Engineer: The target is a bacterial Fe-S cluster protein, or possibly one domain of it: MAILSADVYKEMILDLYKNPLHRGVLDPCDVWHRDGSMFCGDDITIFIRFGKGKIIEDISHSGHGCAISQAAVSLLTEHVKKKTKDDALHITNEQMVAMLGIPISPARMGCALLGLKALRGALEKET

The starting binder is a nanobody, numbered sequentially along its chain: EVQLVESGGGLVQAGGSLRLSCVASGITISNKIMAWYRQPPGNERDWVATILRRRTYYADSVKGRFTVSRDNAKNTLYLQMNSLEPEDTATYYCWDRSDNIWGQGTLVTVSS

Predicted complex (target, then binder):
């Protein structure tokens, strides 16, 4: 894995913070889950509608947070749209951090992974 | 087998243009974060451009001269390079950032 300069990716992170992908409430949806960070006050809700074969047919997010958490959930929701539930459940913490493309300090790790935590929570509600 | 294969490199005079192609097989790139990087001789890989859906981002050194795009029907990523300068000489790599897959690279040499 190549670790790339933070300056290179700041533009994308700031753009996704200002202009998120998949932002909004999805209604109707099959499952949703909200998660929050006790330390930074961020929260993210993930909404999912499934299609045939447990494909994530549509996905959205809402909530508030820092640029890292909001950019991360934009990238994550774009990545998992049209994947199966099982494929989405196999996304690792390392893969989520790699999508951001910048070094993530231990203090920021909770922000970087909040969307993934919310996604996992929503996927576990699928029956 | 998943592969990214770059092509279109070669020798070009300063001021000229080239279009690089990166053909993907084994994956669909339409919803991926895709990027171009370049490695000048004896140097580290430098970021050139990134595409996320229809959003594009460029290194300052190439803004206004290079354009990244993709053709979903051909599963191909492109880099249009205009107004080439000798400092653009490098091996250019295609990168599927979403899946962390690199191509083998294509050499671009810009002569004065």
């Amino acid at each position: 894995m190549a670790i790339l300069s933070a300056d290179v990716y700041k533009e994308m992170i700031l753009d996704l913070y200002k202009n998120p992908l998949h932002r909004g409430v999805l209604d109707p949806c099959d499952v949703w889950h909200r998660d929050g960070s006790m330390f930074c006050g961020d929260d993210i809700t993930i909404f999912i509608r499934f299609g045939k074969g447990k494909i994530i047919e549509d996905i959205s997010h809402s909530g508030h947070g820092c640029a890292i958490s909001q950019a991360a959930v934009s990238l994550l929701t774009e990545h998992v749209k049209k994947k199966t539930k099982d494929d989405a459940l196999h996304i690792t913490n390392e893969q989520m951090v790699a999508m951001l493309g910048i070094p993530i300090s231990p203090a920021r790790m909770g922000c970087a992974l909040l969307g993934l935590k919310a996604l996992r929570g929503a996927l576990e509600k699928e029956t | 087998e998943v592969q990214l294969v770059e092509s279109g490199g070669g020798l070009v005079q300063a001021g000229g243009s080239l279009r690089l192609s990166c053909v993907a097989s084994g994956i669909t790139i339409s919803n991926k974060i895709m990027a171009w990087y370049r490695q000048p001789p004896g140097n580290e890989r430098d970021w050139v451009a990134t595409i996320l859906r229809r959003r594009t981002y460029y290194a300052d050194s190439v803004k206004g001269r290079f354009t990244v795009s993709r053709d979903n029907a051909k599963n191909t990523l492109y880099l249009q390079m205009n107004s080439l300068e000798p400092e653009d000489t490098a091996t250019y790599y295609c990168w599927d950032r979403s899946d962390n897959i690199w191509g083998q690279g294509t050499l671009v040499t810009v002569s004065s």

What does the site look like?

Analyst: The structures and binding changes are all computed, not measured. The target presents a helical face, with hydrophobic Met12, Leu16, Leu75 and Met99 alongside acidic Glu11, Asp15 and Glu78. Loops add Leu21 and a run of lysines, Lys81 to Lys83. All three binder CDRs reach this surface.

Engineer: If p.Asn31Lys/p.Leu52Ile/p.Arg55Lys/p.Ser98Thr is made, does binding suffer?

Analyst: Yes, predicted binding suffers badly, and no reliable pose emerges. In CDR2, Leu52 rests on target Leu16 and Leu21, while Arg55 forms a salt bridge with target Asp15 and a hydrogen bond to the Asn19 backbone. Lysine may struggle to do both, but four simultaneous mutations obscure the cause.

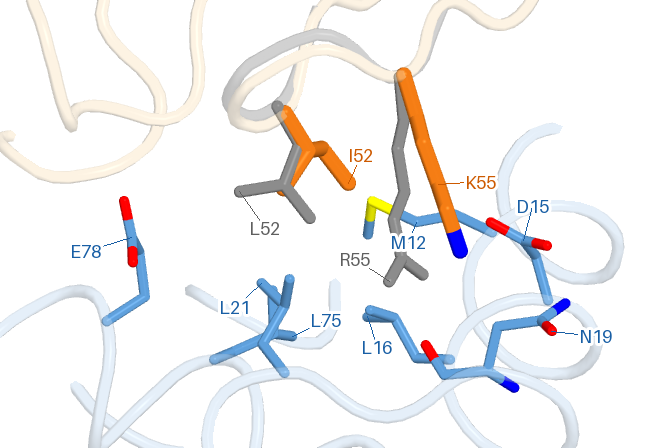
Binder p.Arg55Lys/p.Leu52Ile near target Asp15, Leu16, Asn19 and Leu21, with old side chains gray, new ones orange and target residues blue. The close-ups each come from a single predicted structure, whose polar contacts are dashed; the discussion ignores those that don't recur across predictions.

Engineer: Does p.Arg53Asp tend to improve or spoil binding?

Analyst: It spoils predicted binding, leaving the pose uncertain. The parent's Arg53, in CDR2, pairs with target Glu78. Aspartate probably turns that attraction into repulsion.

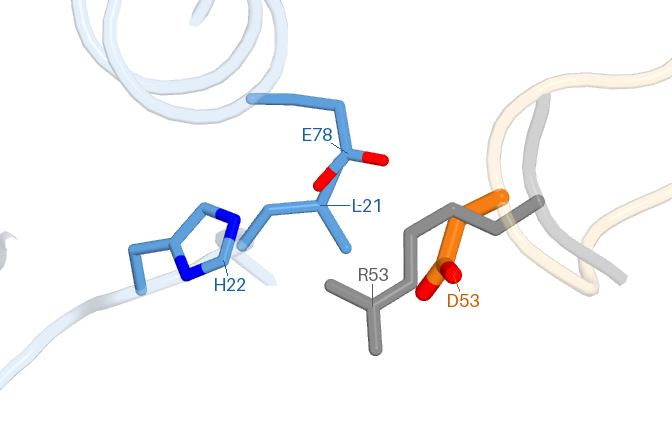
Binder p.Arg53Asp near target Leu21, His22 and Glu78.

Engineer: Does p.Tyr57Ala/p.Arg97Phe render the binder less effective?

Analyst: Yes, far less in the prediction, with no dependable pose. Tyr57 in CDR2 lies against target Glu11, Met12 and Asp15, hydrogen-bonding to the last. Arg97 in CDR3 bonds to target Tyr9 and the backbone of Ala98 and Met99. Neither new side chain can make those bonds, and either could be responsible.

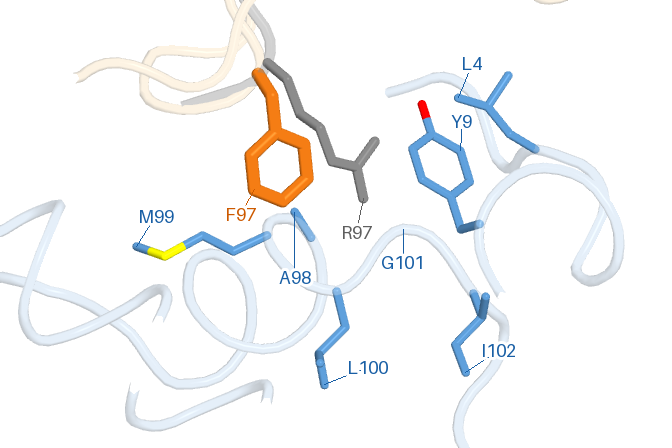
Binder p.Arg97Phe near target Tyr9, Ala98 and Met99.

Engineer: For p.Arg55Ser/p.Tyr58Phe, which way does binding move?

Analyst: Sharply downward, as modelled, and the pose is unresolved. Binder Tyr58 only grazes target Glu11, so the likelier cause is serine, short and uncharged, giving up the salt bridge to target Asp15.

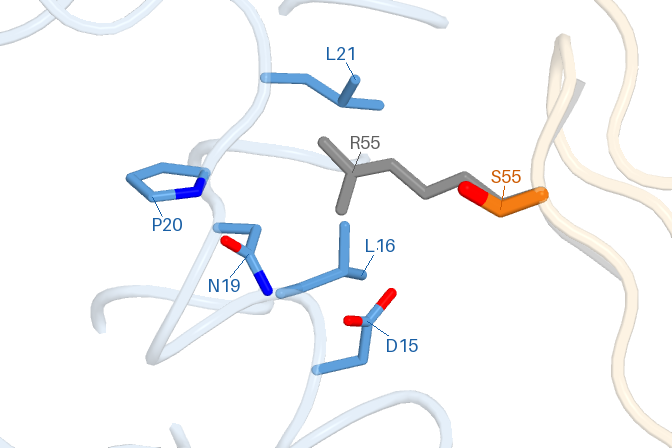
Binder p.Arg55Ser near target Asp15, Asn19 and Leu21.

Engineer: With p.Asn31Asp/p.Tyr57Asn, would binding suffer?

Analyst: Yes, a large loss is predicted, without a trustworthy pose. Asparagine lacks the ring that covers target Met12, and Asp31 in CDR1 would bring an acid near target Glu78. Both may contribute.

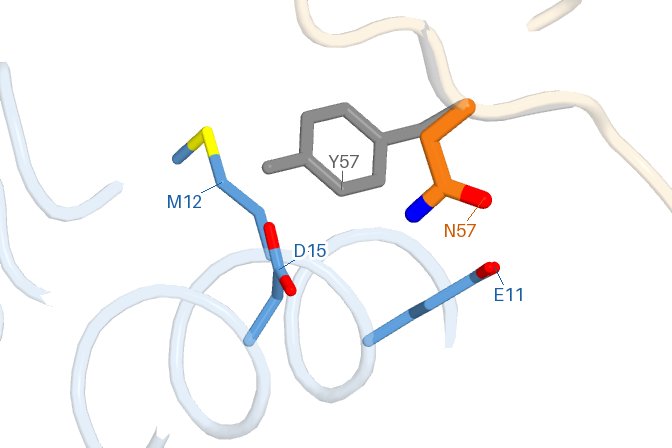
Binder p.Tyr57Asn near target Glu11, Met12 and Asp15.

Engineer: Is p.Trp95Tyr/p.Arg97Thr likely to improve or spoil binding?

Analyst: It improves predicted binding, and this variant becomes the parent. Thr97 trades arginine's hydrogen bonds for packing against target Met99, while binder position 95 stays marginal. The pose shifts: binder Ser98 gains a backbone hydrogen bond with target His79, and framework Trp47 leaves target Val8. Smaller side chains may let CDR3 settle differently.

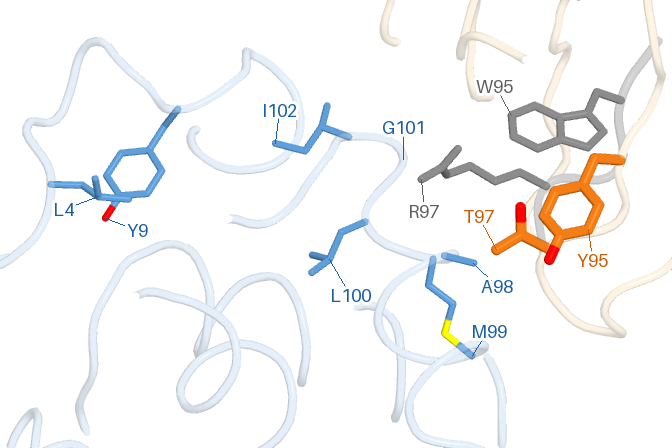
Binder p.Arg97Thr/p.Trp95Tyr near target Tyr9, Ala98 and Met99.

Engineer: Does p.Arg55Glu/p.Tyr57Leu/p.Tyr58Arg/p.Asp99Arg make the binder less effective?

Analyst: Yes, much less by prediction, and no clear pose survives. Glu55 would face target Asp15 with a like charge, and Leu57 cannot keep tyrosine's hydrogen bond to it. Binder positions 58 and 99 have little contact to lose, though their new arginines could also matter.

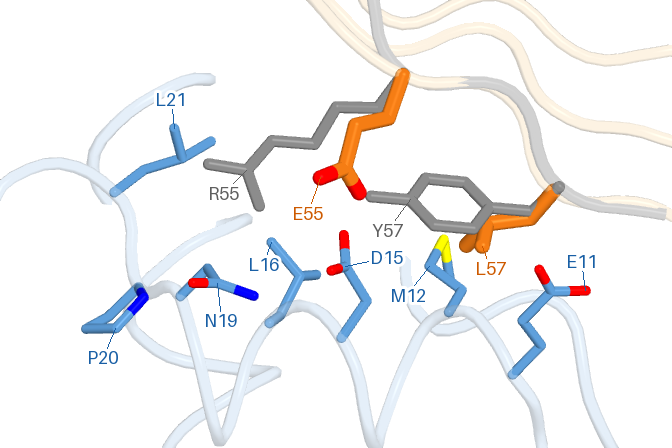
Binder p.Tyr57Leu/p.Arg55Glu near target Met12, Asp15 and Asn19.

Engineer: What direction does binding take with p.Tyr57Asp?

Analyst: Steeply downward in the model, with no settled pose. This mutation isolates position 57. It removes the ring from target Met12 and puts an acid near target Glu11 and Asp15, so lost packing and repulsion probably combine.

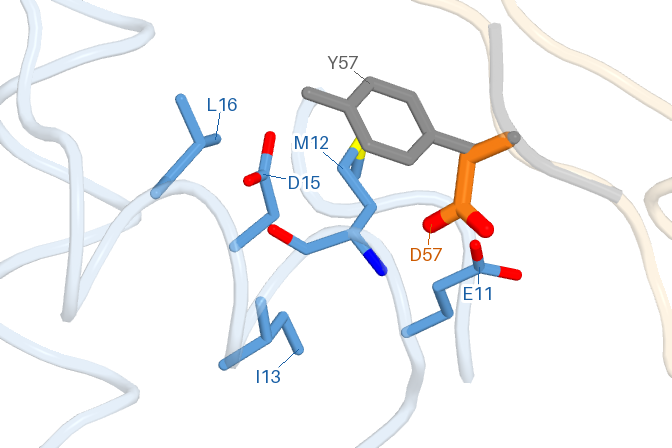
Binder p.Tyr57Asp near target Glu11, Met12 and Asp15.

Engineer: If p.Ile33Gln is made, does binding suffer?

Analyst: No, predicted binding improves, so Gln33 is carried forward. Ile33 in CDR1 leans on target Leu75. Glutamine instead lies against target Met99 and hydrogen-bonds to its backbone, while binder Leu52 picks up Leu75. The binder seems to gain a polar anchor while keeping that hydrophobic spot covered.

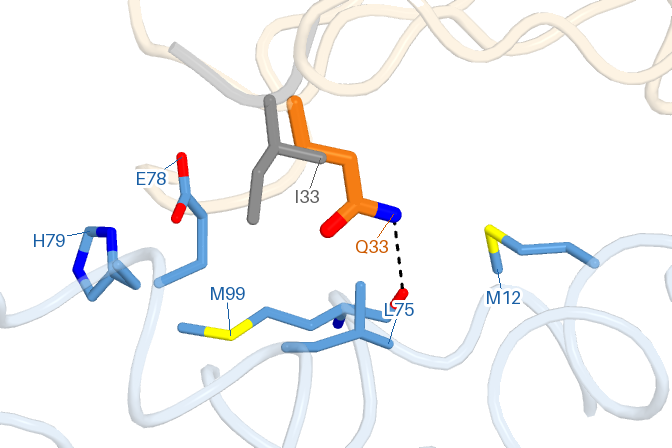
Binder p.Ile33Gln near target Leu75 and Met99.

Engineer: Does p.Lys32Gln/p.Leu52Val/p.Arg53Ala/p.Thr97Val tend to help or hurt?

Analyst: It helps predicted binding greatly, giving a new parent. Lys32 sits close to the like charge of target Lys83, whereas Gln32 hydrogen-bonds to both Lys83 and His79. Val52 keeps only target Leu75. Ala53 surrenders the salt bridge but nestles against target Leu21 and Glu78, and Val97 makes only light contact.

As the pose shifts, binder Asn31 bonds to target Glu78, and Gln33 loses its packing on target Met99. Relieved repulsion is a plausible contributor, but no single mutation can take the credit.

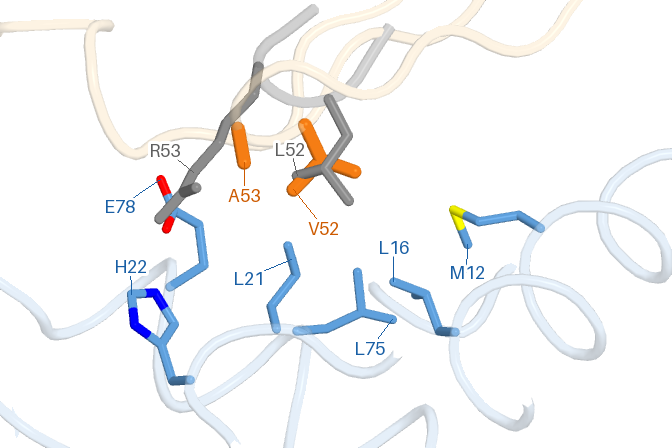
Binder p.Leu52Val/p.Arg53Ala near target Leu21, Leu75 and Glu78.

Engineer: Does p.Gln33Tyr/p.Thr50Val/p.Val52His/p.Arg55His render the binder less effective?

Analyst: Yes, it is predicted to be far less effective, with no convincing pose. Binder Thr50 is peripheral, but the other mutations put contacts with target Met99, Leu75 and Asp15 at risk. The new rings may crowd the interface, and mostly neutral histidine is a poor substitute in a salt bridge.

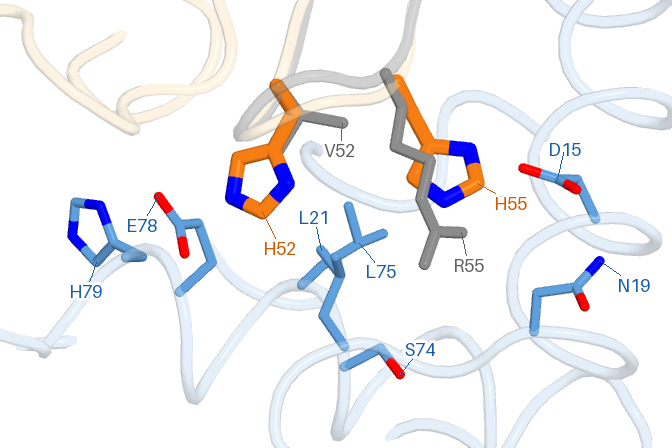
Binder p.Arg55His/p.Val52His near target Asp15, Asn19 and Leu75.

Engineer: For p.Val52Arg/p.Tyr57Glu, which way does binding go?

Analyst: Far downward, the model says, and the pose is undetermined. Arginine would put a long, charged chain where valine meets target Leu75, and glutamate would replace a hydrogen-bond donor with an acid beside target Asp15. Either mismatch might suffice.

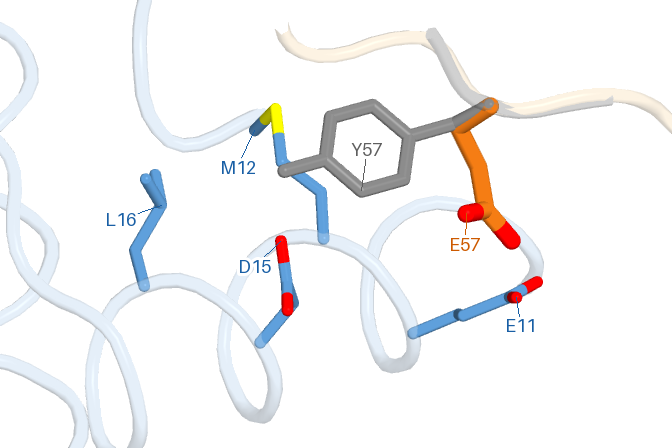
Binder p.Tyr57Glu near target Glu11, Met12 and Asp15.

Engineer: Would binding suffer with p.Ser30Thr/p.Asn31His?

Analyst: No, it is predicted to improve, and both mutations join the parent. His31 keeps asparagine's hydrogen bond to target Glu78 and adds packing against Glu78, Lys81 and Lys82. Thr30, like serine, only brushes target Glu78, so the ring is the likelier contributor, though it is not isolated.

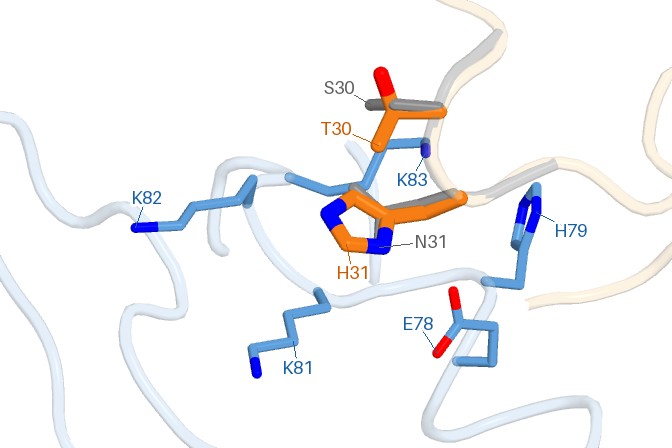
Binder p.Asn31His/p.Ser30Thr near target Glu78, Lys81 and Lys82.

Engineer: Does p.His31Asn/p.Asp99Asn tend to improve or spoil binding?

Analyst: It spoils predicted binding severely. Asn31 retains only faint contact with target Glu78 and the neighbouring lysines. In CDR3, Asn99 loses aspartate's hydrogen bond to target Gln95, and Ser98 comes off target His79. Both loops appear to loosen, so the reversion cannot be blamed alone.

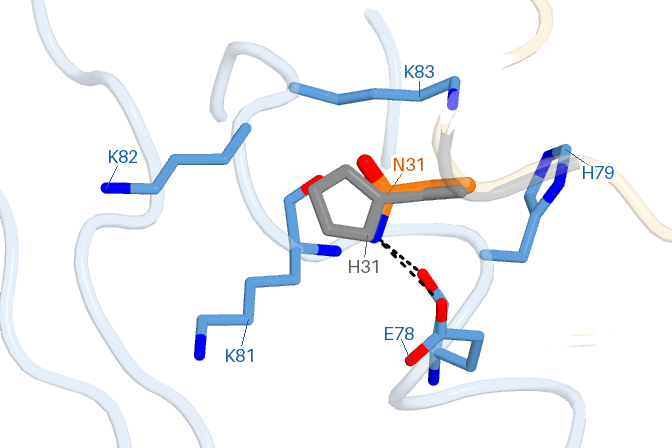
Binder p.His31Asn near target Glu78, Lys81 and Lys82.

Engineer: Is the binder less effective with p.Gln32Asn/p.Tyr57Ser?

Analyst: Yes, far less, as computed. Asn32 preserves the bonds to target His79 and Lys83, but Ser57 has no stable contact where tyrosine spans target Glu11, Met12 and Asp15. Binder Asp99 also lets go of target Gln95. The missing ring is the main suspect.

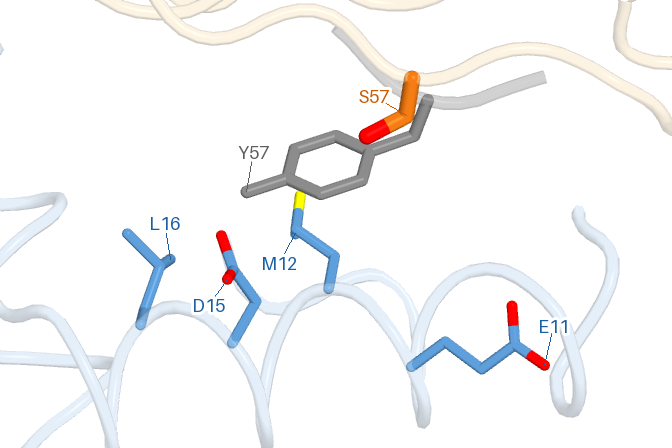
Binder p.Tyr57Ser near target Glu11, Met12 and Asp15.

Engineer: In which direction does p.Arg55Leu/p.Tyr57Asn move binding?

Analyst: Strongly downward in the prediction. Leu55 finds target Leu16 and Leu21 but forfeits the bonds to Asp15 and Asn19. Asn57 hardly reaches the helix, and binder Ser98 loses its backbone bond with target Gln95. The new hydrophobic contact apparently cannot make up for these losses.

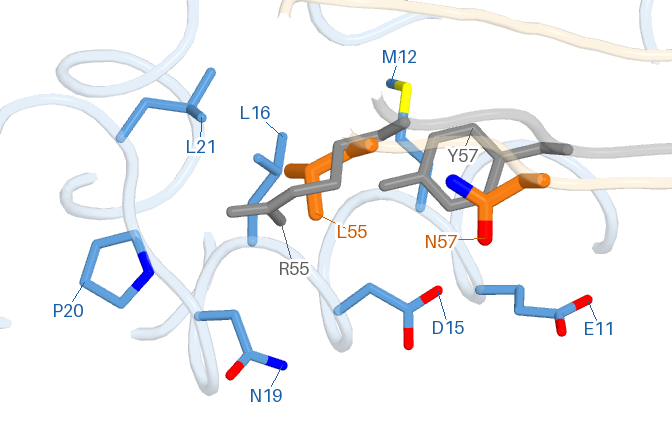
Binder p.Arg55Leu/p.Tyr57Asn near target Asp15, Leu16 and Leu21.

Engineer: If p.Ser98Thr is made, does binding suffer?

Analyst: No, predicted binding holds about steady, and the parent keeps serine. Threonine retains the packing on target His79 and the backbone bond with Gln95, and adds packing on Gln95 and Met99. The contacts do not explain why this brings no gain.

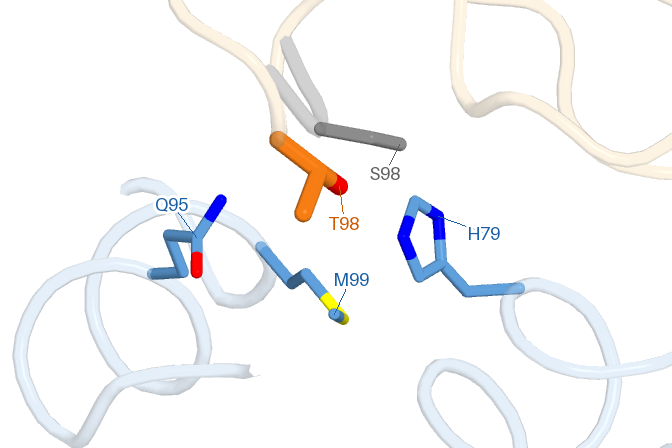
Binder p.Ser98Thr near target His79, Gln95 and Met99.

Engineer: Does p.Tyr57Trp/p.Ser98Asp improve or spoil binding?

Analyst: It seems to do neither in the model, so the parent stays. Trp57 still covers target Met12 and bonds to Asp15, exchanging Glu11 for Leu16. Asp98 adds a hydrogen bond to target His79 and packing on Met99, and binder Val52 reaches target Glu78. However, binder Ala53 leaves target Leu21, and Asp99 loses target Gln95. Gains and losses may cancel.

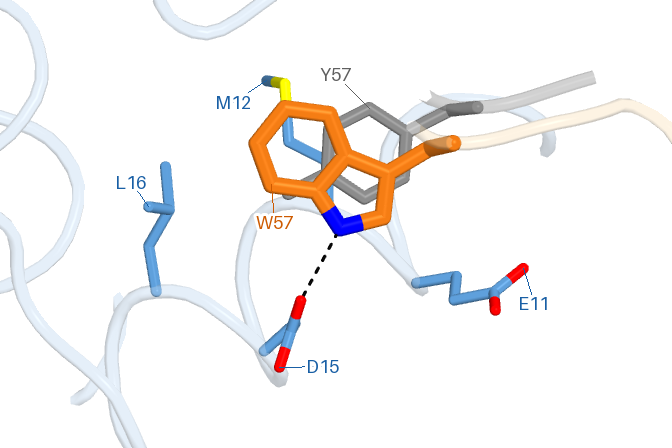
Binder p.Tyr57Trp near target Met12, Asp15 and Leu16.

Engineer: Which design is best overall?

Analyst: The one carrying p.Ser30Thr/p.Asn31His/p.Lys32Gln/p.Ile33Gln/p.Leu52Val/p.Arg53Ala/p.Trp95Tyr/p.Arg97Val. It has a confidently modelled interface and is predicted to bind far better than the start.

Its sequence is: EVQLVESGGGLVQAGGSLRLSCVASGITITHQQMAWYRQPPGNERDWVATIVARRTYYADSVKGRFTVSRDNAKNTLYLQMNSLEPEDTATYYCYDVSDNIWGQGTLVTVSS

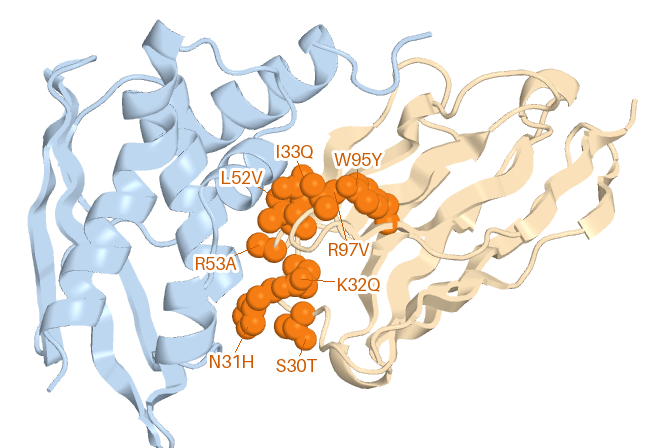
The final complex, with the target pale blue, the binder pale orange and side chains that differ from the start as orange spheres.

Engineer: What does this target want from a binder?

Analyst: The predictions favor a large aromatic hydrogen-bond donor at binder position 57, tyrosine or apparently tryptophan, covering target Met12 and bonding to Asp15. They also favor Arg55 beside the same aspartate, although its replacements all come with other mutations.

In CDR1 they favor polar side chains: His31 for target Glu78, a neutral amide at 32 for target His79 and Lys83, and Gln33 for the target Met99 backbone. Compact residues suit binder positions 52, 53 and 97, with Val52 on target Leu75. Binder position 98 tolerates serine or threonine, and Asp99 holds target Gln95. In the framework, Trp47 meets target Val8 and Lys63 pairs with target Glu11.

The predictions argue against shrinking position 57, placing acids at 53, 55 or 57, and, more tentatively, putting bulky polar residues at 52 or a positive charge at 32.